# Fitting a nanobody to a HigA antidote protein

The surface covered by this nanobody combines an extended stretch near the target's N-terminus with neighbouring helices, where hydrophobic side chains lie among charged ones. The target is a HigA-family addiction module antidote protein from Bacteroidota, possibly just one domain of it.

Target sequence: MTKRLVLHPGLILKEDVLKSNKLTVASAAKLLGVPRIKLLHIVNEKTALTPDLAIRISKVFGGTAAIWLRMQMEYDLQVALANFEEEGVTLKEFEFS

Starting nanobody: DVQLVESGGGLVQPGGSLRLSCAASGRTSSSYITGWFRQAPGKAREFVVAIYGDRTLTDAVSLEGRFTISRDNAKNTVYLQINSLRPEDTAVYYCASVKITAANSSVDPDDMDYWGQGTLVTVSS

Modelled complex:
Amino acid sequence: MTKRLVLHPGLILKEDVLKSNKLTVASAAKLLGVPRIKLLHIVNEKTALTPDLAIRISKVFGGTAAIWLRMQMEYDLQVALANFEEEGVTLKEFEFS
Amino acid sequence: DVQLVESGGGLVQPGGSLRLSCAASGRTSSSYITGWFRQAPGKAREFVVAIYGDRTLTDAVSLEGRFTISRDNAKNTVYLQINSLRPEDTAVYYCASVKITAANSSVDPDDMDYWGQGTLVTVSS
């Protein structure tokens, strides 16, 4: 069964928010009050979308900070699961009583 | 509304290559995931590869790098390049699409909203 498709929130910010509103990274960074290079790394999926940025996005573009952070958490979990499988570690389930 | 039309299928020798096209009409901006599926005779439809923006979304291990997706935004067309074709690649290939928003960024590939009619790829044995 194919795994669900989980996208980095920076890619969604770029495609659904920035491009849809004809914003460049530079102009969006001004609106959000963050350095341009910080936003560039996020939309290029190089760094995580932080709680501070999630708050700023929600205040400028609407929605909630929680939605953006949930996307980042799901993305991070997907990456971590792939890495864990690659390591081949075997763990035993703890038996609760 | 979105309409998807596949083309480029045909009969090919083993080891050959094909490029399939998925031409889209309607609102198929970069906010859509567009993907390729295939269905061999008597088998379930299976996910091949998808693209969102410039980002390829795939289980690359299962396809051994033989399938490459690309997008031409000027033509509103997504391509599937299939190399080193094998008889087991014989199938009807489908293009499918789903819109991604901030509210819904996790998608089961089997639950795409829009589907094309398919194009047949036959690899002689």

Every structure and outcome here is a model's prediction, unchecked by experiment. Residues are numbered sequentially along each chain, not by an antibody scheme. Each design mutates the best nanobody so far, called the template, and is compared with it.

## 1. S30N, R55Y and L57V

The binder's Ser30, in CDR1, hydrogen-bonds to target Glu15. In CDR2, Arg55 rests on target Leu11 and forms a salt bridge with Glu45, while Leu57 lies against target Leu7. Would S30N, R55Y and L57V compromise the binder's hold?

Yes, severely, by prediction. The model cannot place this design reliably. Tyrosine lacks the charge to pair with Glu45, but any of the three mutations could be responsible.

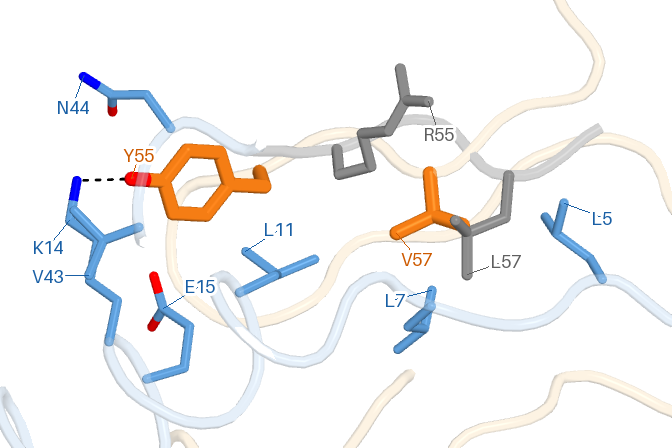
R55Y and L57V near target Leu7, Leu11 and Glu15, with old side chains gray, new ones orange and target residues blue. Each close-up shows one of several predicted models, with close polar atoms joined by dashes; the description keeps to bonds found in a majority of the models.

## 2. G53M, D54Y and S106A

Gly53 and Asp54 of CDR2 only graze target Glu15, whereas Ser106 of CDR3 hydrogen-bonds to target Arg4 through both backbone and side chain. Is binding preserved with G53M, D54Y and S106A?

No, predicted binding is reduced, and no dependable pose emerges. The added bulk in CDR2 and the missing serine hydroxyl are both plausible causes.

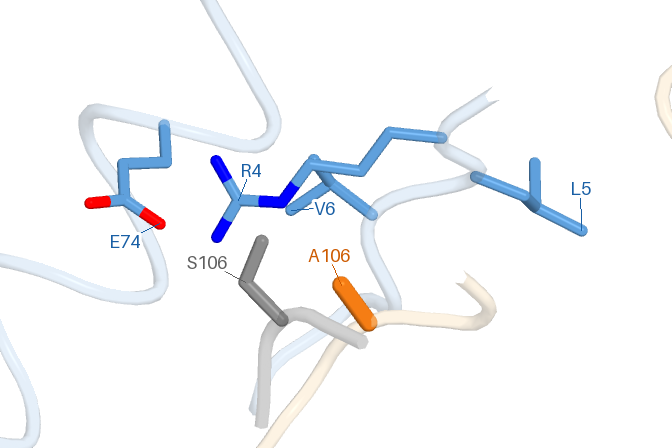
S106A beside target Arg4, Leu5, Val6 and Glu74.

## 3. V107I

Val107 of CDR3 makes a backbone-to-backbone hydrogen bond with target Leu5. Is the V107I variant a weaker or stronger partner?

Weaker, the model suggests, and its placement is uncertain. Isoleucine adds just one carbon, so this position may be particular about shape.

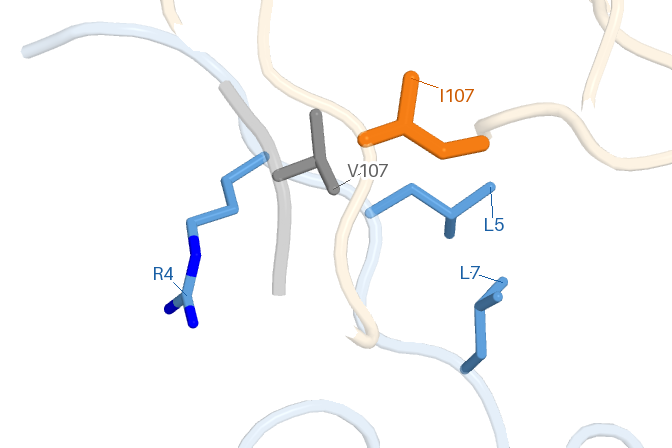
V107I beside target Arg4, Leu5 and Leu7.

## 4. S31R

Ser31 of CDR1 hydrogen-bonds to target Asp16. Is S31R a help, a hindrance or neither?

A major hindrance in the prediction, leaving no trustworthy pose. Arginine looks like a natural match for an acidic patch, but it is probably too long for this spot.

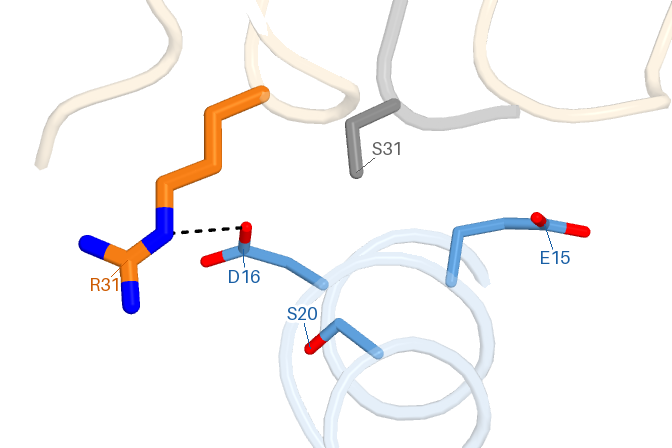
S31R near target Glu15, Asp16 and Ser20.

## 5. D108G

Asp108 of CDR3 just brushes target Arg4. Would D108G loosen the binder's grip?

Unlikely; the predicted grip tightens, and this design becomes the template. Gly108 still only brushes Arg4, but the binder's Asp111 now forms a salt bridge with it, while framework Phe47 leaves target Thr2. Glycine's flexibility may let the loop present a better-placed acid.

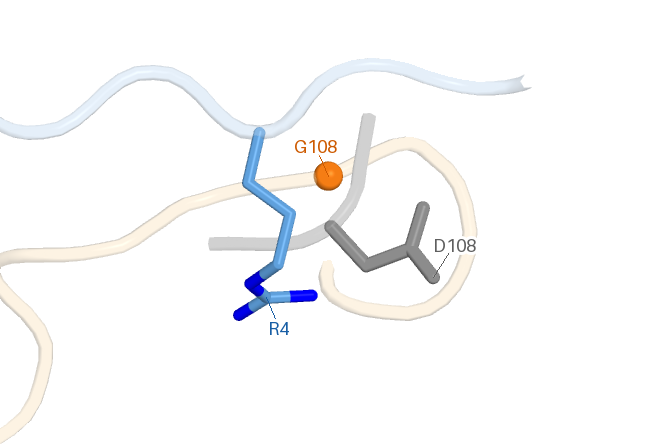
D108G near target Arg4.

## 6. K99A and S105L

In CDR3, Lys99 hardly reaches target Asp16, while Ser105 bonds backbone to backbone with target Leu7 and nestles against Met71. Does binding survive K99A and S105L?

No, it is predicted to fall sharply, with no convincing pose. Leucine may crowd a place where the two backbones meet, though the lost lysine charge could also matter.

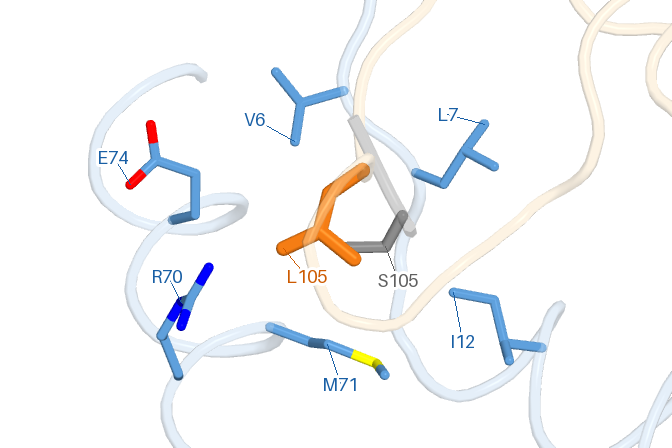
S105L among target Leu7, Ile12 and Met71.

## 7. S106Q, V107E and D111Q

The binder's Ser106 and Asp111 hold target Arg4, and Val107 pairs with the backbone of target Leu5. Do S106Q, V107E and D111Q make a weaker or stronger partner?

Weaker, as modelled. Gln106 keeps the backbone bond to Arg4 and leans on target Glu74, but Glu107 and Gln111 find no lasting contact. The binder's Ser105 also loses its backbone bond to target Leu7, so disrupted pairing and the missing salt bridge may share the blame.

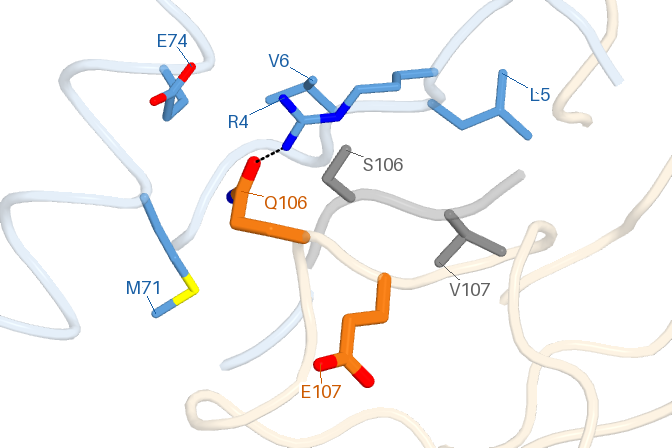
S106Q and V107E near target Arg4, Leu5 and Glu74.

## 8. S31A

In the current template, the binder's Ser31 only skims target Glu15, Asp16 and Ser20. What is your verdict on S31A?

Neither help nor hindrance, the model indicates, so the template stays. Ala31 sits against Asp16. Given the arginine result, small size seems more important here than a hydroxyl.

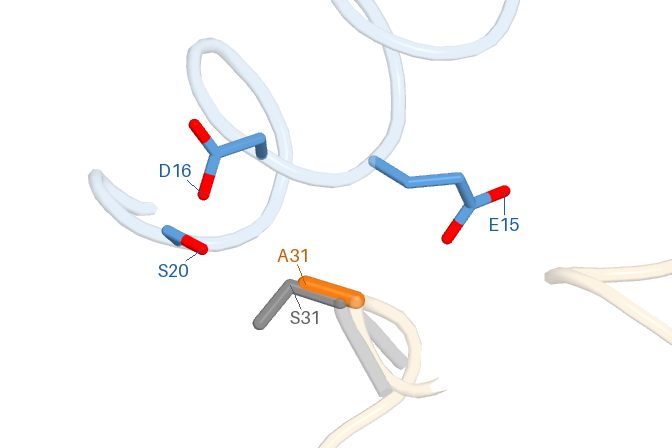
S31A near target Glu15, Asp16 and Ser20.

## 9. S106E

The binder's Ser106 grips target Arg4 with backbone and side chain. Would S106E compromise that hold?

Yes, the computed hold weakens. Glu106 forms a salt bridge with Arg4, but it gives up serine's hydrogen bonds and comes close to target Glu74. Those costs probably outweigh the new attraction.

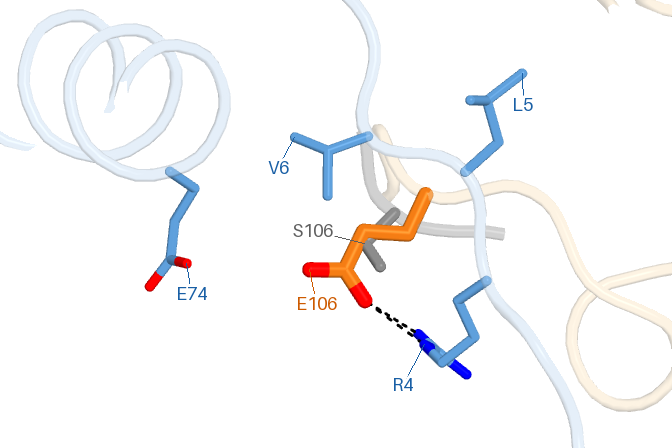
S106E near target Arg4 and Glu74.

## 10. R55W and L57F

The binder's Arg55 spans target Leu11 and Glu45, and Leu57 covers target Leu5 and Leu7. Is binding preserved with R55W and L57F?

No, it is expected to decline. Both aromatic rings keep the hydrophobic contacts, but the salt bridge to Glu45 disappears. That is the likeliest cost, although the two mutations are not tested separately.

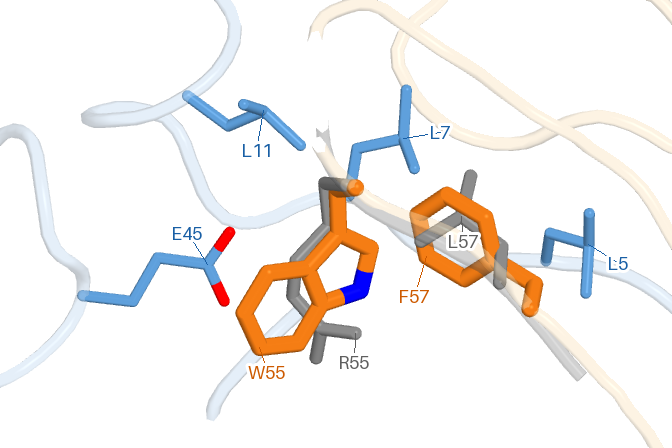
R55W and L57F against target Leu5, Leu7, Leu11 and Glu45.

## 11. V107P

The binder's Val107 is hydrogen-bonded to the backbone of target Leu5. Is the V107P variant weaker or stronger?

Weaker, in the prediction. Pro107 keeps a backbone bond to Leu5 and presses against it, yet the binder loses the bonds from Ser105 to target Leu7 and from Ser30 to target Glu15. Proline's rigid ring may shift the fit, and some new packing elsewhere does not compensate.

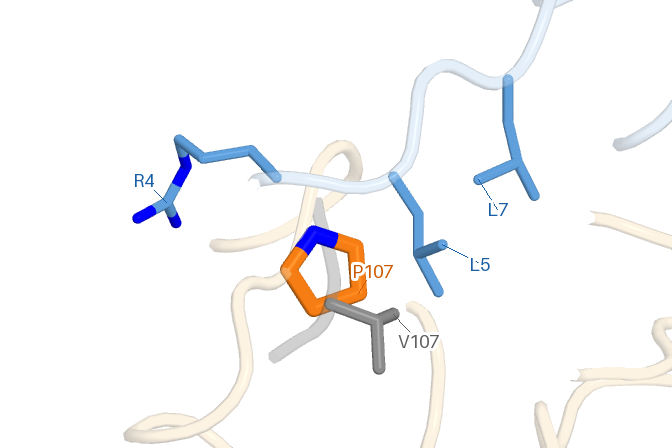
V107P beside target Arg4, Leu5 and Leu7.

## 12. S106G

The binder's Ser106 offers target Arg4 both its hydroxyl and its backbone. Does S106G help or hinder?

It hinders predicted binding. Gly106 loses the hydrogen bonds and only grazes target Arg4, Leu5 and Val6, while the binder's Ser30 lets go of target Glu15. A short polar side chain probably helps keep this segment seated.

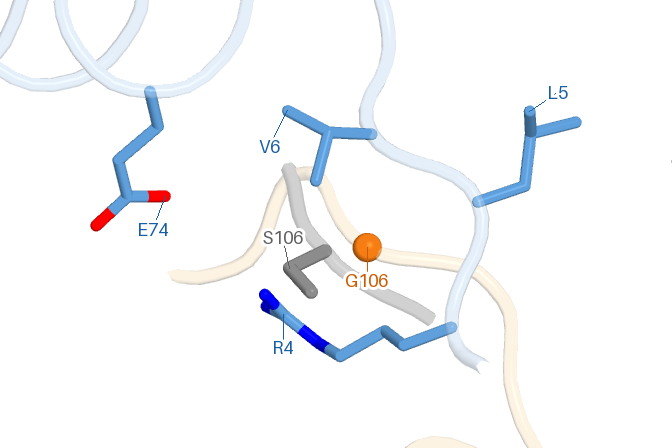
S106G beside target Arg4, Leu5 and Val6.

## 13. Y52F, I100L and A103G

Tyr52 of CDR2 covers target Leu7, Leu11, Ile12 and Glu15. In CDR3, Ile100 touches target Leu7 and Ile12, and Ala103 has no regular partner. Would Y52F, I100L and A103G weaken the hold?

Unlikely; the modelled hold strengthens, making this the template. Phe52 keeps tyrosine's contacts, Leu100 rests on Ile12, and Gly103 brushes target Ile67 and Met71. The binder's Ser105 also settles onto Ile12. Shedding a hydroxyl may suit this largely hydrophobic patch, but no mutation can be credited alone.

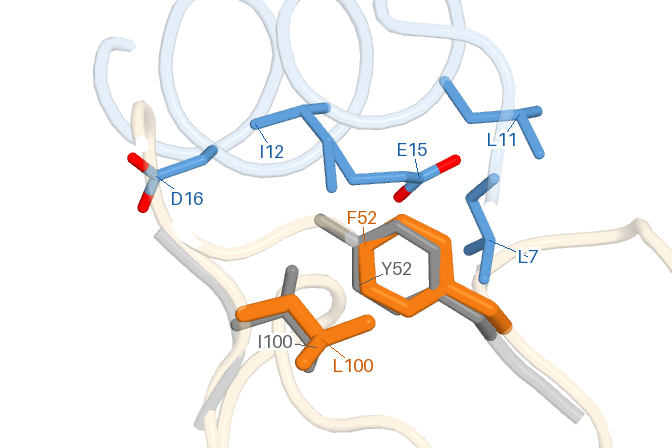
Y52F and I100L over target Leu7, Leu11, Ile12 and Glu15.

## 14. K99R, L100I and G103L

The binder's Lys99 skims target Asp16, Leu100 lies on target Ile12, and Gly103 grazes target Ile67 and Met71. Is binding preserved with K99R, L100I and G103L?

No, predicted binding drops steeply. Yet Arg99 gains a salt bridge with Asp16, Ile100 reaches target Leu7 as well as Ile12, and Leu103 still brushes Ile67. These contacts do not explain the loss; perhaps the loop bends less comfortably without glycine.

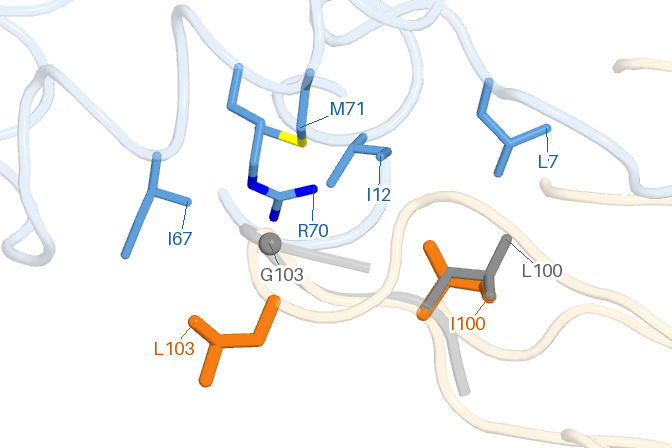
L100I and G103L near target Leu7, Ile12, Ile67 and Met71.

## 15. G103Y, N104S and S105G

The binder's Gly103 and Asn104 touch the target only lightly, around Met71. Ser105 bonds to the backbone of target Leu7 and fits against Leu7, Ile12 and Met71. Do G103Y, N104S and S105G give a weaker or stronger partner?

Much weaker, the model predicts. Tyr103 takes over Ser105's partners, Ser104 bonds to target Arg70, and Gly105 is left barely in contact. The binder also loses contacts with target Glu15 and Asp16, suggesting that the rearranged loop pulls other parts out of position.

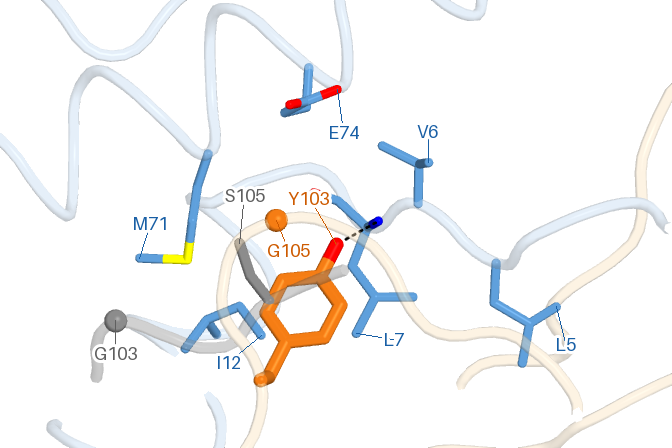
G103Y and S105G near target Leu7, Ile12 and Met71, with the old binder laid onto the new pose.

## 16. S31A and I33L

In CDR1, Ser31 now rests on target Asp16, and Ile33 just reaches target Leu5. Are S31A and I33L a help or a hindrance?

Neither, really, as computed, and the template is unchanged. Ala31 stays on Asp16, while Leu33 makes no consistent contact. The binder's Ser106 loses its backbone bond to target Arg4 at little apparent cost. Both mutated positions seem to tolerate these conservative swaps.

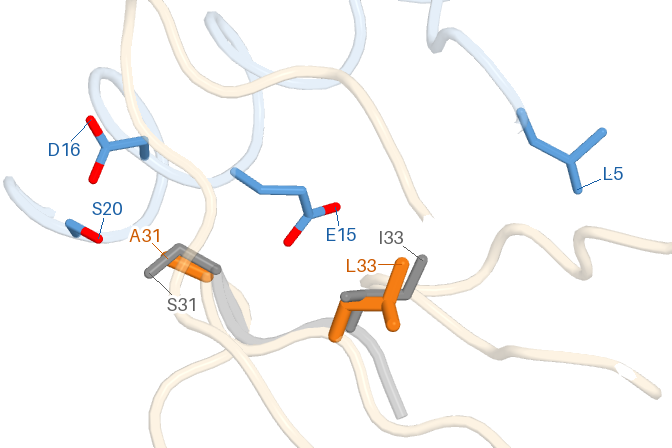
S31A and I33L near target Leu5, Glu15 and Asp16.

## 17. F52V, R55V and T101W

The binder's Phe52 covers target Leu7, Leu11, Ile12 and Glu15, Arg55 pairs with target Glu45, and Thr101 of CDR3 leans on target Asp16. Would F52V, R55V and T101W compromise the hold?

Yes, heavily, by prediction. Both valines reach only Leu11, and Trp101 merely grazes Ile12 and Asp16. Uncovering the hydrophobic patch and losing the salt bridge probably both contribute.

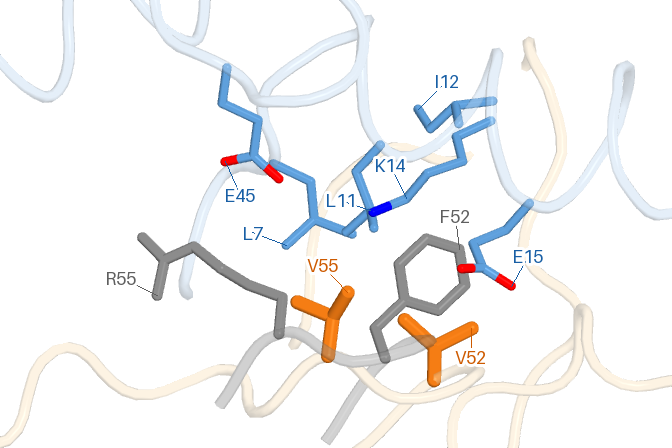
F52V and R55V near target Leu7, Leu11, Ile12 and Glu45.

## 18. R55K and P109E

The binder's Arg55 lies along target Leu11 to reach Glu45, while Pro109 of CDR3 now has no persistent contact. Is binding preserved with R55K and P109E?

Preserved and improved, the model predicts, so this design becomes the template. Lys55 keeps both of arginine's interactions, as its carbon chain and charged tip allow, and Glu109 stays free of the target. The contacts reveal neither why the design improves nor which mutation matters.

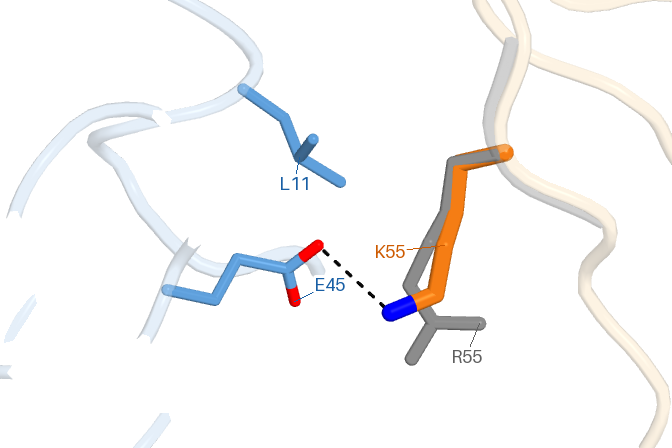
R55K beside target Leu11 and Glu45.

## 19. S106N and D111S

The binder's Ser106 hydrogen-bonds to target Arg4, and Asp111 forms a salt bridge with it. Do S106N and D111S make a weaker or stronger partner?

Apparently neither, in the prediction, and the template stands. Asn106 retains both kinds of hydrogen bond and also touches target Val6. Ser111 scarcely reaches Arg4, but the binder's Asp110 takes over the salt bridge, which probably cushions the change.

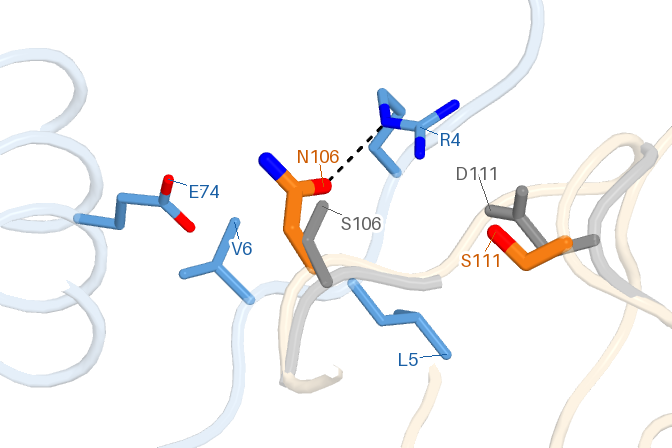
S106N and D111S near target Arg4 and Val6.

## What the predictions favor

The best design overall is design 18, carrying Y52F, R55K, I100L, A103G, D108G and P109E. It is predicted to bind far better than the starting nanobody, although its modelled interface is only moderately certain.

Final nanobody: DVQLVESGGGLVQPGGSLRLSCAASGRTSSSYITGWFRQAPGKAREFVVAIFGDKTLTDAVSLEGRFTISRDNAKNTVYLQINSLRPEDTAVYYCASVKLTAGNSSVGEDDMDYWGQGTLVTVSS

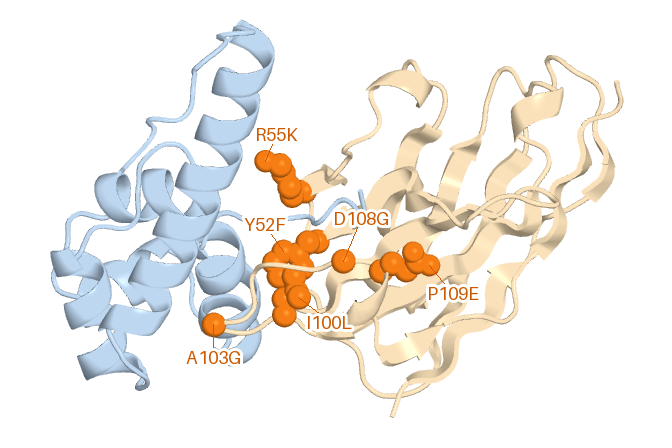
The final complex, with the target pale blue, the binder pale orange and side chains that differ from the start as orange spheres.

The predictions favor a CDR3 that runs along the target's N-terminal stretch, with Ser105 and Val107 bonding to the backbones of target Leu7 and Leu5. Binder position 106 suits serine, or apparently asparagine, either of which hydrogen-bonds to target Arg4, with an aspartate nearby to meet that arginine's charge. Glycine at 108 helps, and glycine at 103 accompanies another gain.

The target's hydrophobic patch of Leu5, Leu7, Leu11 and Ile12 is best covered by an aromatic ring at binder position 52, flanked by leucines at 57 and 100. Position 55 appears to need a long, positive side chain that crosses target Leu11 to Glu45, and position 31 a small one beside target Asp16.

The model disfavors arginine at binder position 31, glutamate or glycine at 106, and isoleucine or proline at 107. Designs with bulk at 103 or 105, or no charge at 55, also fare poorly, though always alongside other mutations. A new salt bridge is not enough in itself: the favored designs keep the backbone pairing and hydrophobic cover intact.